Designing a minibinder against a bacterial DUF1905 domain-containing protein

The target, a bacterial DUF1905 domain-containing protein: MTTVKTFTAQLLPITNMDAAYIEIPFDVKTEFGKANCKVKATFDGEPYRGSVMSEGNGTYSLLVLKEIRQKIGKKVGETVTITLQPDTEERTVNIPDDLIQVFEQHPAVKQMFNNFSYTHRKEYVRWIEDAKKPETRQRRIQKAIEMIAQNKKL

The starting binder: MKEIERAAERLLRQIRRGEASAAYYARELKRIFDAFFERMGGRDPQIDRILEQIAKAAKGDEDQIEVAINVMEELLVKLISTLEEIRAQ

The two are predicted to dock like this:
């Protein structure tokens, strides 16, 4: 069961950078099920997406972008009201137009590709886009279709 | 500083395109931050701890790799923004 956690925290400085972080005042692994996880947050009601990382000493931190600090009008040293919950939204892969067109011709292959992890989808796209010559790119697209049809990863 | 900025921008592009492993990205990120901290005359202990945990997560399961990549992107964006501000002064 995942709940939205609400707490206050002080904006803490990062040396030599125009950046800040906050410390999470609860055990993220216990409450969210993972020590390192993507999160949806609000900072004084303003939405923010980021990732919580374990610090390796039983504490957890969330990096805070300058834009959200400016939007809420807060500086390092000031206190922010935060809501925090796991972010389960999947990352997207930007599929190039020529690969999209081939997927439209092979709907079962498209479905299998969409069931691959983000990492495996990205690997196929990267491989196709790394081709320098159009002939090589087309061969890689055809090979990708054949491999995906067999549920193979690169 | 311009060399560091270019290296950070290149690594960010590599990450967004999926050109290499998360372990490779973590090593390059550490090299970039080491150079940055040396040029700025001081390290940040929070960033050092995060870089260590990124390196461990980059060798973990798929969920850990995804989080490591997200945090590496965030750090690179912040570093590039910092370097841009330094250059504008």
């Amino acid at each position: 069961m995942t709940t939205v956690k609400t707490f206050t925290a002080q904006l803490l400085p990062i040396t030599n950078m125009d950046a800040a972080y906050i410390e999470i005042p609860f055990d993220v692994k216990t409450e969210f099920g993972k020590a390192n996880c993507k999160v949806k947050a609000t900072f004084d009601g303003e939405p923010y997406r980021g990732s919580v990382m374990s610090e390796g000493n039983g504490t957890y931190s969330l990096l805070v972008l300058k834009e959200i600090r400016q939007k809420i009008g807060k500086k390092v040293g000031e206190t922010v009201t935060i809501t925090l919950q796991p972010d389960t939204e999947e990352r997207t892969v930007n599929i190039p137009d020529d690969l999209i067109q081939v997927f439209e011709q092979h709907p079962a292959v498209k479905q299998m590709f969409n069931n691959f992890s983000y990492t495996h989808r990205k690997e196929y796209v990267r491989w196709i886009e790394d081709a320098k010559k159009p002939e090589t790119r087309q061969r890689r697209i055809q090979k990708a279709i054949e491999m995906i049809a067999q549920n193979k990863k690169l | 500083m311009k060399e560091i900025e270019r290296a950070a921008e290149r690594l960010l592009r590599q990450i967004r395109r999926g050109e290499a492993s998360a372990a490779y990205y973590a090593r390059e990120l550490k090299r970039i931050f080491d150079a940055f901290f040396e040029r700025m005359g001081g390290r940040d202990p929070q960033i050092d701890r995060i870089l260590e945990q990124i390196a461990k997560a980059a060798k973990g399961d798929e969920d850990q790799i995804e989080v490591a990549i997200n945090v590496m992107e965030e750090l690179l964006v912040k570093l590039i923004s910092t370097l841009e501000e330094i250059r504008a002064q």

Every structure and binding outcome described here comes from computational prediction, not from measurement.

1. Q: With the starting binder as the template, what do p.Phe33Trp, p.Arg49His and p.Val67His do together? A: Computed binding goes far down, and the template stays. Originally, binder Phe33 rests on target Met17, binder Arg49 forms a salt bridge with target Glu55, and binder Val67 lies against target Asn36 and Cys37. The variant cannot be placed reliably on the target, so no single swap can be blamed.

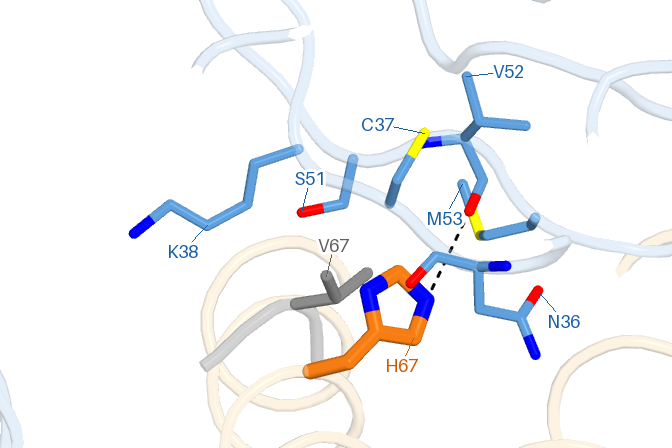
The p.Val67His swap near target Asn36 and Cys37, with the old side chain gray, the new one orange and target residues blue. In every panel, a dashed line is a polar contact in that particular model; only those that persist from model to model count as bonds in the text.

2. Q: How does the binder fare with p.Gln53Glu, p.Val71Pro and p.Glu74Ser? A: The modelled interaction gets much weaker, and the swaps are dropped. In the template, Gln53 touches target Glu55, Val71 touches target Met53, and Glu74 only grazes the surface. No trustworthy arrangement emerges for the variant. Proline may disrupt helix 4, and the new glutamate may repel target Glu55, but neither idea is tested alone.

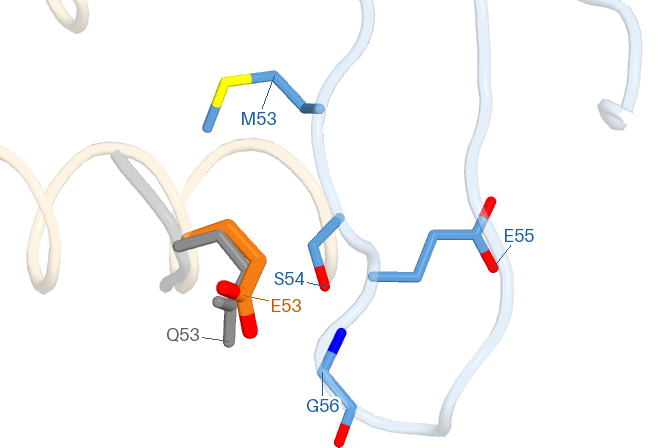
The p.Gln53Glu swap near target Met53 and Glu55, with the variant laid onto the earlier pose.

3. Q: What follows from p.Gln46Tyr in helix 3? A: Computed binding goes up sharply, and this becomes the template. Glutamine touches target Tyr21 and hydrogen-bonds to target Glu55 and Ser61. Tyrosine keeps the Ser61 bond while lying against target Ile14, Tyr21, Glu55, Ser61 and Leu63. Its ring probably fills this partly hydrophobic patch better, while its hydroxyl suits the polar edge. Further along the helix, binder Ile54 now reaches target Met53.

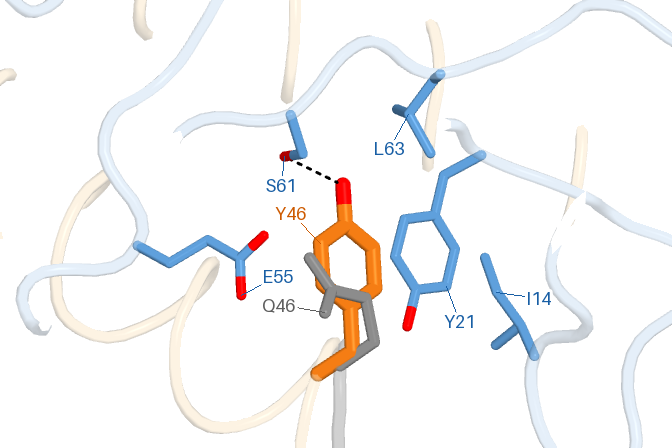
The p.Gln46Tyr swap among target Ile14, Tyr21, Glu55, Ser61 and Leu63.

4. Q: What does p.Arg17Lys do in helix 1? A: It is predicted to be harmless but no help, so the template stays. Arginine makes a salt bridge with target Asp130 and, through its backbone, a hydrogen bond to target Arg126. Lysine hardly reaches either, which suggests that these contacts contribute little.

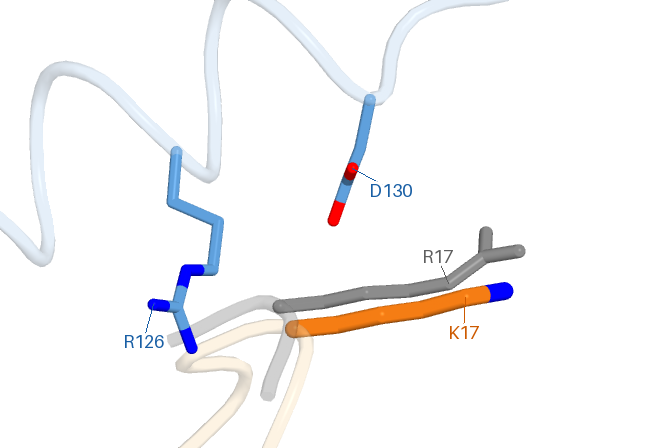
The p.Arg17Lys swap beside target Arg126 and Asp130.

5. Q: What comes of p.Gln64Ser, p.Val67Trp and p.Thr82Ile, all in helix 4? A: The set is computed to be unfavorable and is discarded. Serine loses glutamine's hydrogen bonds to target Asn36. Tryptophan still touches Asn36, but trades contact with target Cys37 for a bond to the backbone of target Val52. Isoleucine stays on target Met17, yet has no hydroxyl to bond with the backbone of target Asp18. The lost polar contacts may outweigh the new one.

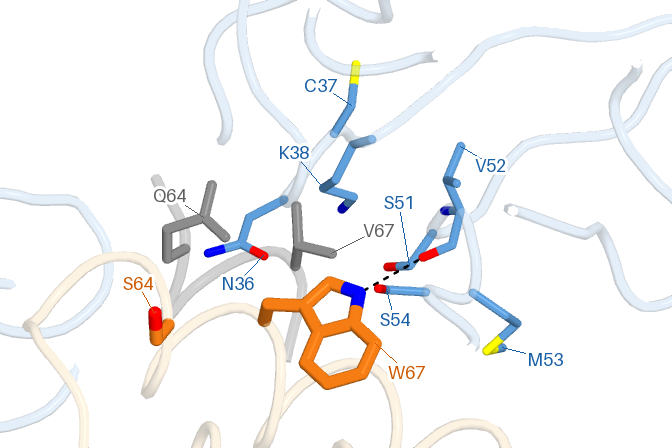
The p.Val67Trp and p.Gln64Ser swaps near target Asn36, Cys37 and Val52.

6. Q: What happens when p.Glu74Lys reverses a charge in helix 4? A: Computed binding holds steady, and glutamate is retained. Its hydrogen bond to target Tyr48 gives way to contact between lysine and target Leu65. This position appears to accept either charge.

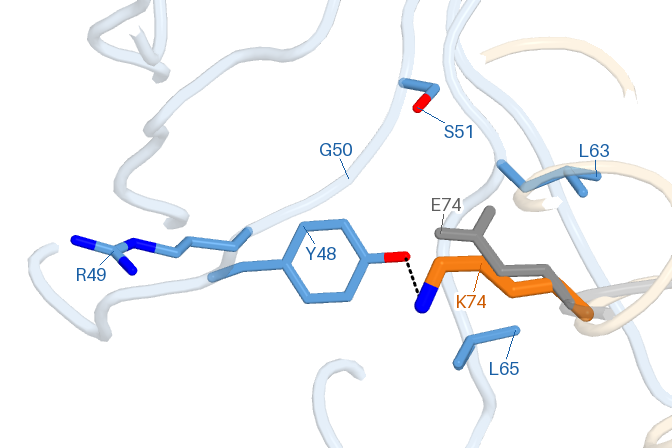
The p.Glu74Lys swap near target Tyr48 and Leu65.

7. Q: How does p.Arg16Lys in helix 1 turn out? A: The modelled interaction is about as strong as before, and the template is unchanged. Binder Arg16 leans on target Arg126 and bonds to it through the binder's backbone, whereas lysine finds no lasting partner. That contact therefore seems dispensable.

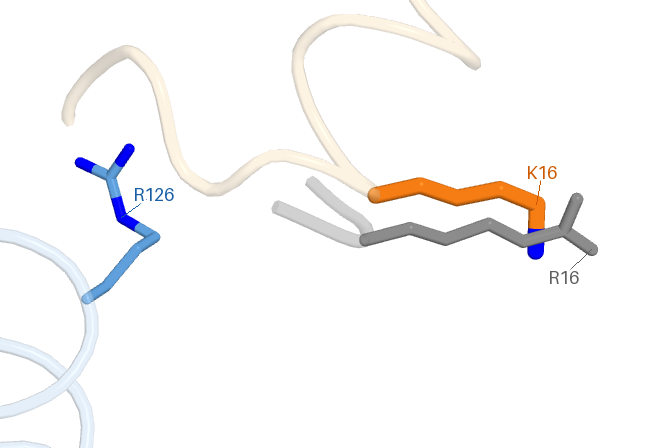
The p.Arg16Lys swap beside target Arg126.

8. Q: What about p.Arg16His, p.Gly42Ala and p.Glu62Met? A: Together they are computed to be neutral, and none is kept. Histidine lets go of target Arg126, alanine loses the loop's backbone hydrogen bond to target Asn16, and methionine leaves target Ser117. The contacts do not explain why these losses cost so little.

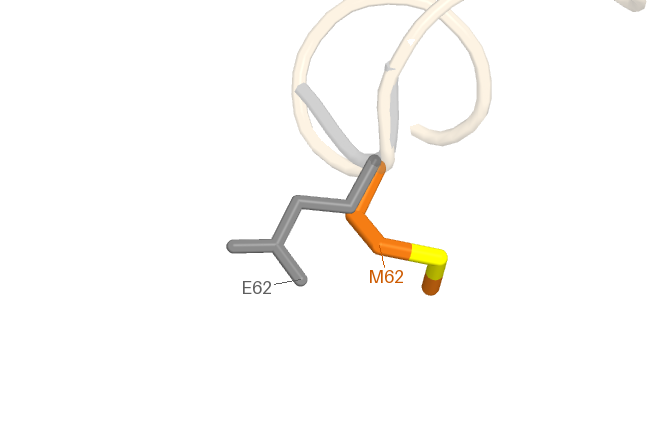
The p.Glu62Met swap, with the old binder laid onto the new pose and no target residue close enough to draw.

9. Q: Where do p.Arg17Phe, p.Gly18Leu and p.Tyr46Leu lead? A: Computed binding goes down, so the template stands. Phenylalanine gives up the salt bridge to target Asp130, while binder Leu18 gains contact with target Glu123. Binder Leu46 keeps most of tyrosine's neighbors but loses target Leu63 and the hydrogen bond to target Ser61. Since the salt bridge seems expendable in trial 4, position 46 is a plausible cause, though it is not isolated.

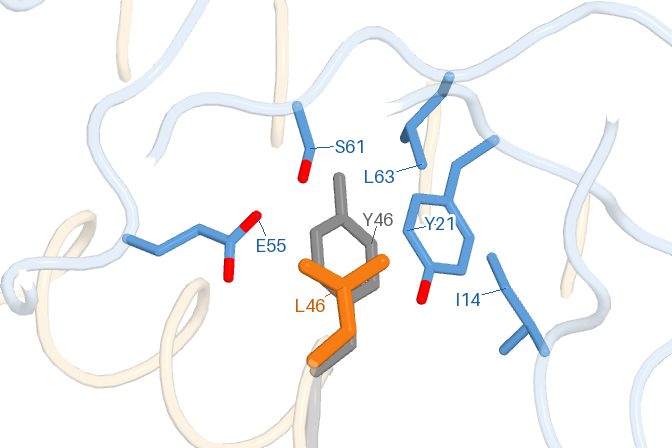
The p.Tyr46Leu swap among target Ile14, Tyr21, Glu55 and Ser61.

10. Q: What is the effect of p.Arg16Ala? A: The swap is predicted to be harmless, without a gain that would change the template. Alanine keeps both the packing and the backbone hydrogen bond with target Arg126. A bond made by the backbone need not depend on a long side chain.

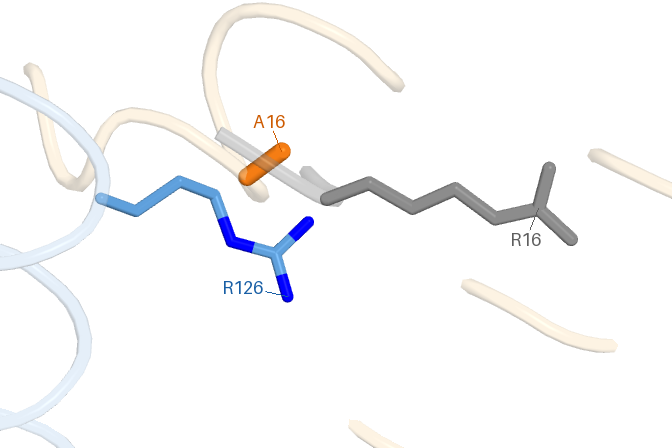
The p.Arg16Ala swap next to target Arg126.

11. Q: How do p.Arg16Leu, p.Phe36Met and p.Tyr46His play out? A: They are predicted to be harmful as a group and are left behind. Leucine disengages from target Arg126, and methionine keeps target Met17 but loses target Asn16. Histidine hydrogen-bonds to target Glu55 and no longer reaches target Ser61 or Leu63. Given the tolerance of binder position 16, reduced packing at 36 or 46 is the likelier cause.

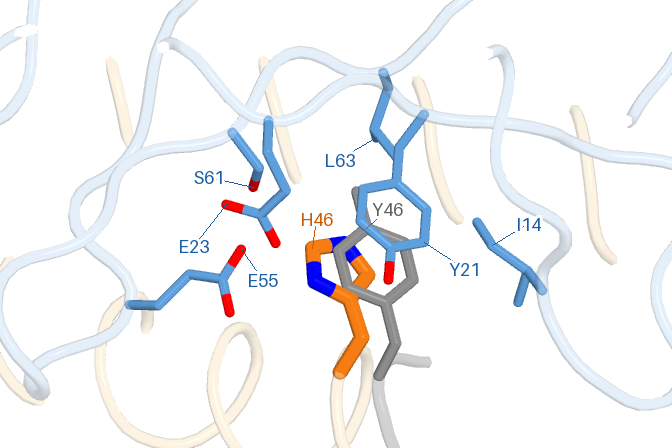
The p.Tyr46His swap near target Ile14, Tyr21, Glu55 and Ser61.

12. Q: What do p.Gln64Glu, p.Asn70Asp and p.Lys78Glu do in helix 4? A: The modelled interaction gets much stronger, and all three enter the template. Binder Lys78 sits near target Arg69, positive against positive. Glu78 turns that encounter into a salt bridge and also bonds to the backbone of target Lys66. Binder Asp70 keeps a hydrogen bond to target Ser51 and adds one to its backbone. Binder Glu64 still bonds to target Asn36, though no longer to its backbone. Relief of charge repulsion is an attractive explanation, but the credit belongs to the set.

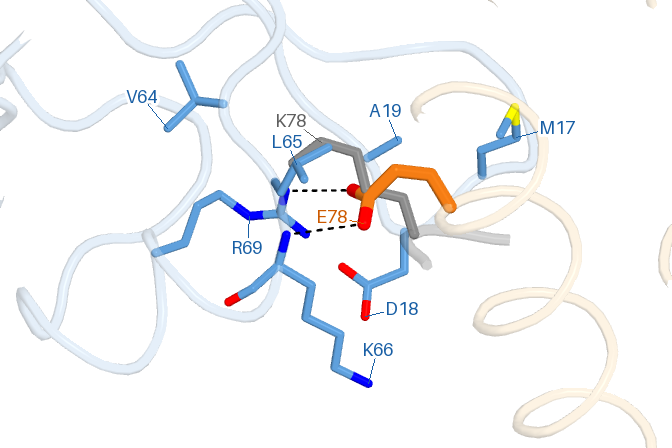
The p.Lys78Glu swap near target Ala19, Leu65, Lys66 and Arg69.

13. Q: What does p.Phe36Trp bring to helix 2? A: Computed binding is essentially unmoved, and phenylalanine stays. The old ring lies against target Asn16 and Met17. Tryptophan adds a hydrogen bond to the backbone of Asn16 but leaves Met17, perhaps an even trade.

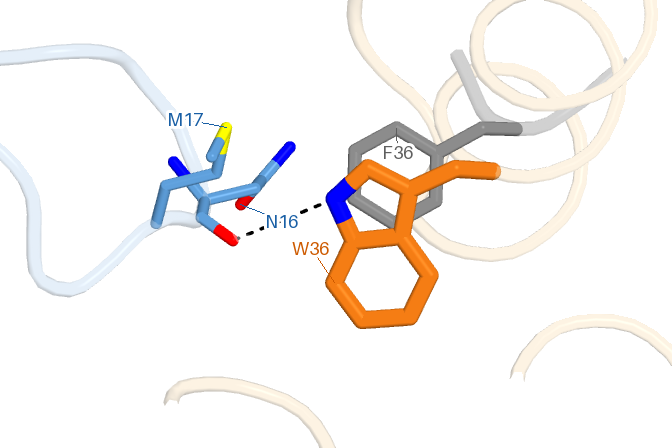
The p.Phe36Trp swap beside target Asn16 and Met17.

14. Q: How does p.Arg17Lys behave on the present template? A: It is again computed to be neutral and is not adopted. The salt bridge to target Asp130 disappears, lysine merely brushes target Glu123, and binder Arg16 loses its bond to target Arg126. Helix 1 looks peripheral here too.

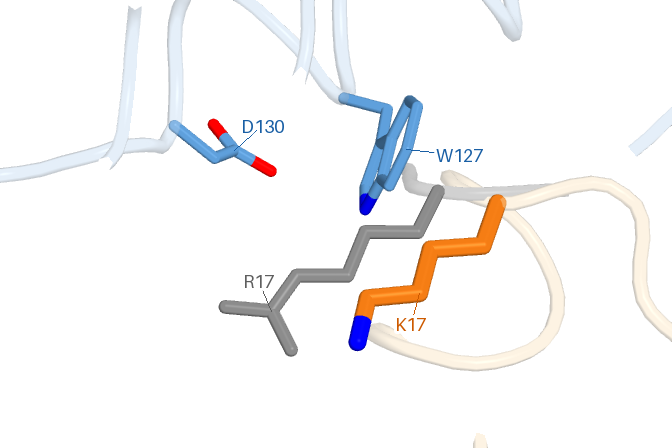
The p.Arg17Lys swap near target Trp127 and Asp130.

15. Q: What results from p.Ile15Leu, p.Tyr46Phe and p.Glu78Lys? A: Computed binding goes down steeply, and the template holds. Binder position 15 only skims target Arg126 either way. Phenylalanine covers tyrosine's patch but cannot hydrogen-bond to target Ser61. Lysine replaces the salt bridge to target Arg69 with a like charge and loses the bond to the backbone of target Lys66. This fits the charge argument of trial 12, although the missing hydroxyl may also matter.

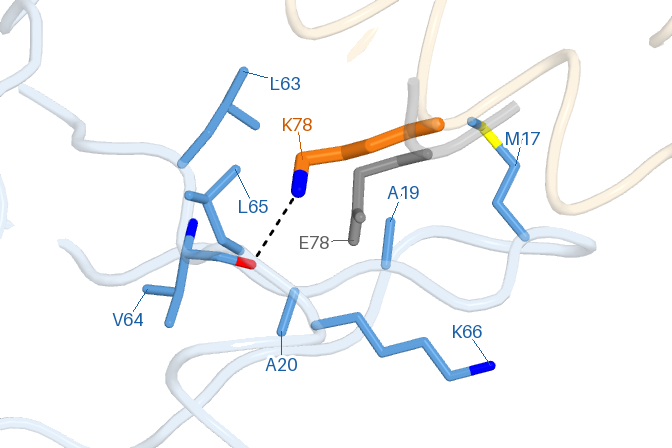
The p.Glu78Lys swap near target Ala19, Val64, Leu65 and Lys66.

16. Q: What about p.Leu79Arg in helix 4? A: It is computed to be strongly unfavorable, so leucine remains. Both side chains touch target Met17, and elsewhere binder Glu85 stops packing against target Asp18. These contacts alone do not explain so large an effect. A charged group may be costly to accommodate where leucine offers the methionine a hydrophobic partner.

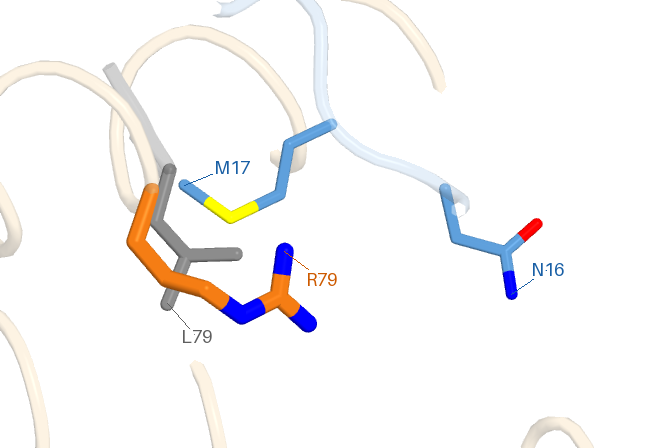
The p.Leu79Arg swap beside target Asn16 and Met17.

17. Q: What happens with p.Met40Glu, p.Glu74Ser and p.Glu85Gln? A: The modelled interaction stays about level, and the template is kept. Binder position 40 touches target Asn16 with either residue. Serine loses the hydrogen bond to target Tyr48 but remains against target Leu65. Glutamine gives up a salt bridge to target Lys66, while replacing a like-charge encounter with target Asp18 by a hydrogen bond. Gains and losses may cancel.

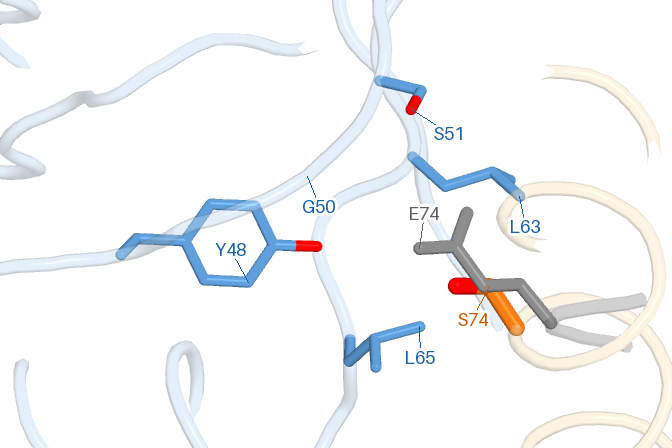
The p.Glu74Ser swap near target Tyr48 and Leu65.

18. Q: How does p.Leu75Ile in helix 4 fare? A: It is predicted to make no real difference and is not carried forward. Both residues rest on target Leu63, which apparently accepts either branching pattern in a hydrophobic side chain of this size.

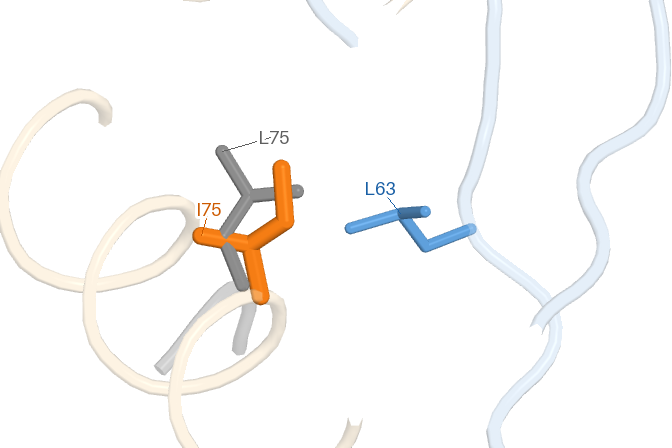
The p.Leu75Ile swap against target Leu63.

The best design overall is the template from trial 12, carrying p.Gln46Tyr, p.Gln64Glu, p.Asn70Asp and p.Lys78Glu. Its computed binding is far above that of the start, and its interface is predicted with confidence.

Its sequence: MKEIERAAERLLRQIRRGEASAAYYARELKRIFDAFFERMGGRDPYIDRILEQIAKAAKGDEDEIEVAIDVMEELLVELISTLEEIRAQ

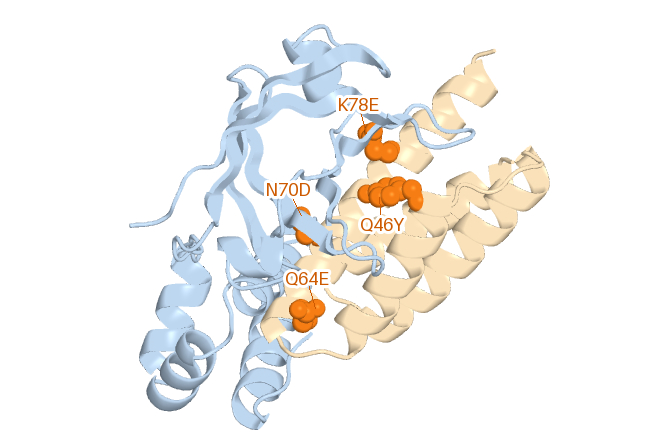
The whole final complex, with the target pale blue, the binder pale orange and side chains that differ from the start as orange spheres.

What, then, does this target want? The predictions favor an interface carried mainly by binder helices 3 and 4. At position 46 they favor tyrosine, which covers target Ile14 and Tyr21 and hydrogen-bonds to target Ser61; this is the only gain traced to a single swap. They also favor the acidic set of binder Glu64, Asp70 and Glu78, facing target Asn36, Ser51 and Arg69 respectively. Hydrophobic side chains appear to suit position 79, which joins binder Phe33 and Phe36 around target Met17, and position 75, where leucine or isoleucine meets target Leu63.

Binder positions 16, 17 and 74 are predicted to tolerate change. The predictions argue directly against arginine at 79 and, from combined swaps only, against lysine at 78, proline at 71, histidine or tryptophan at 67, and leucine, histidine or phenylalanine in place of binder Tyr46.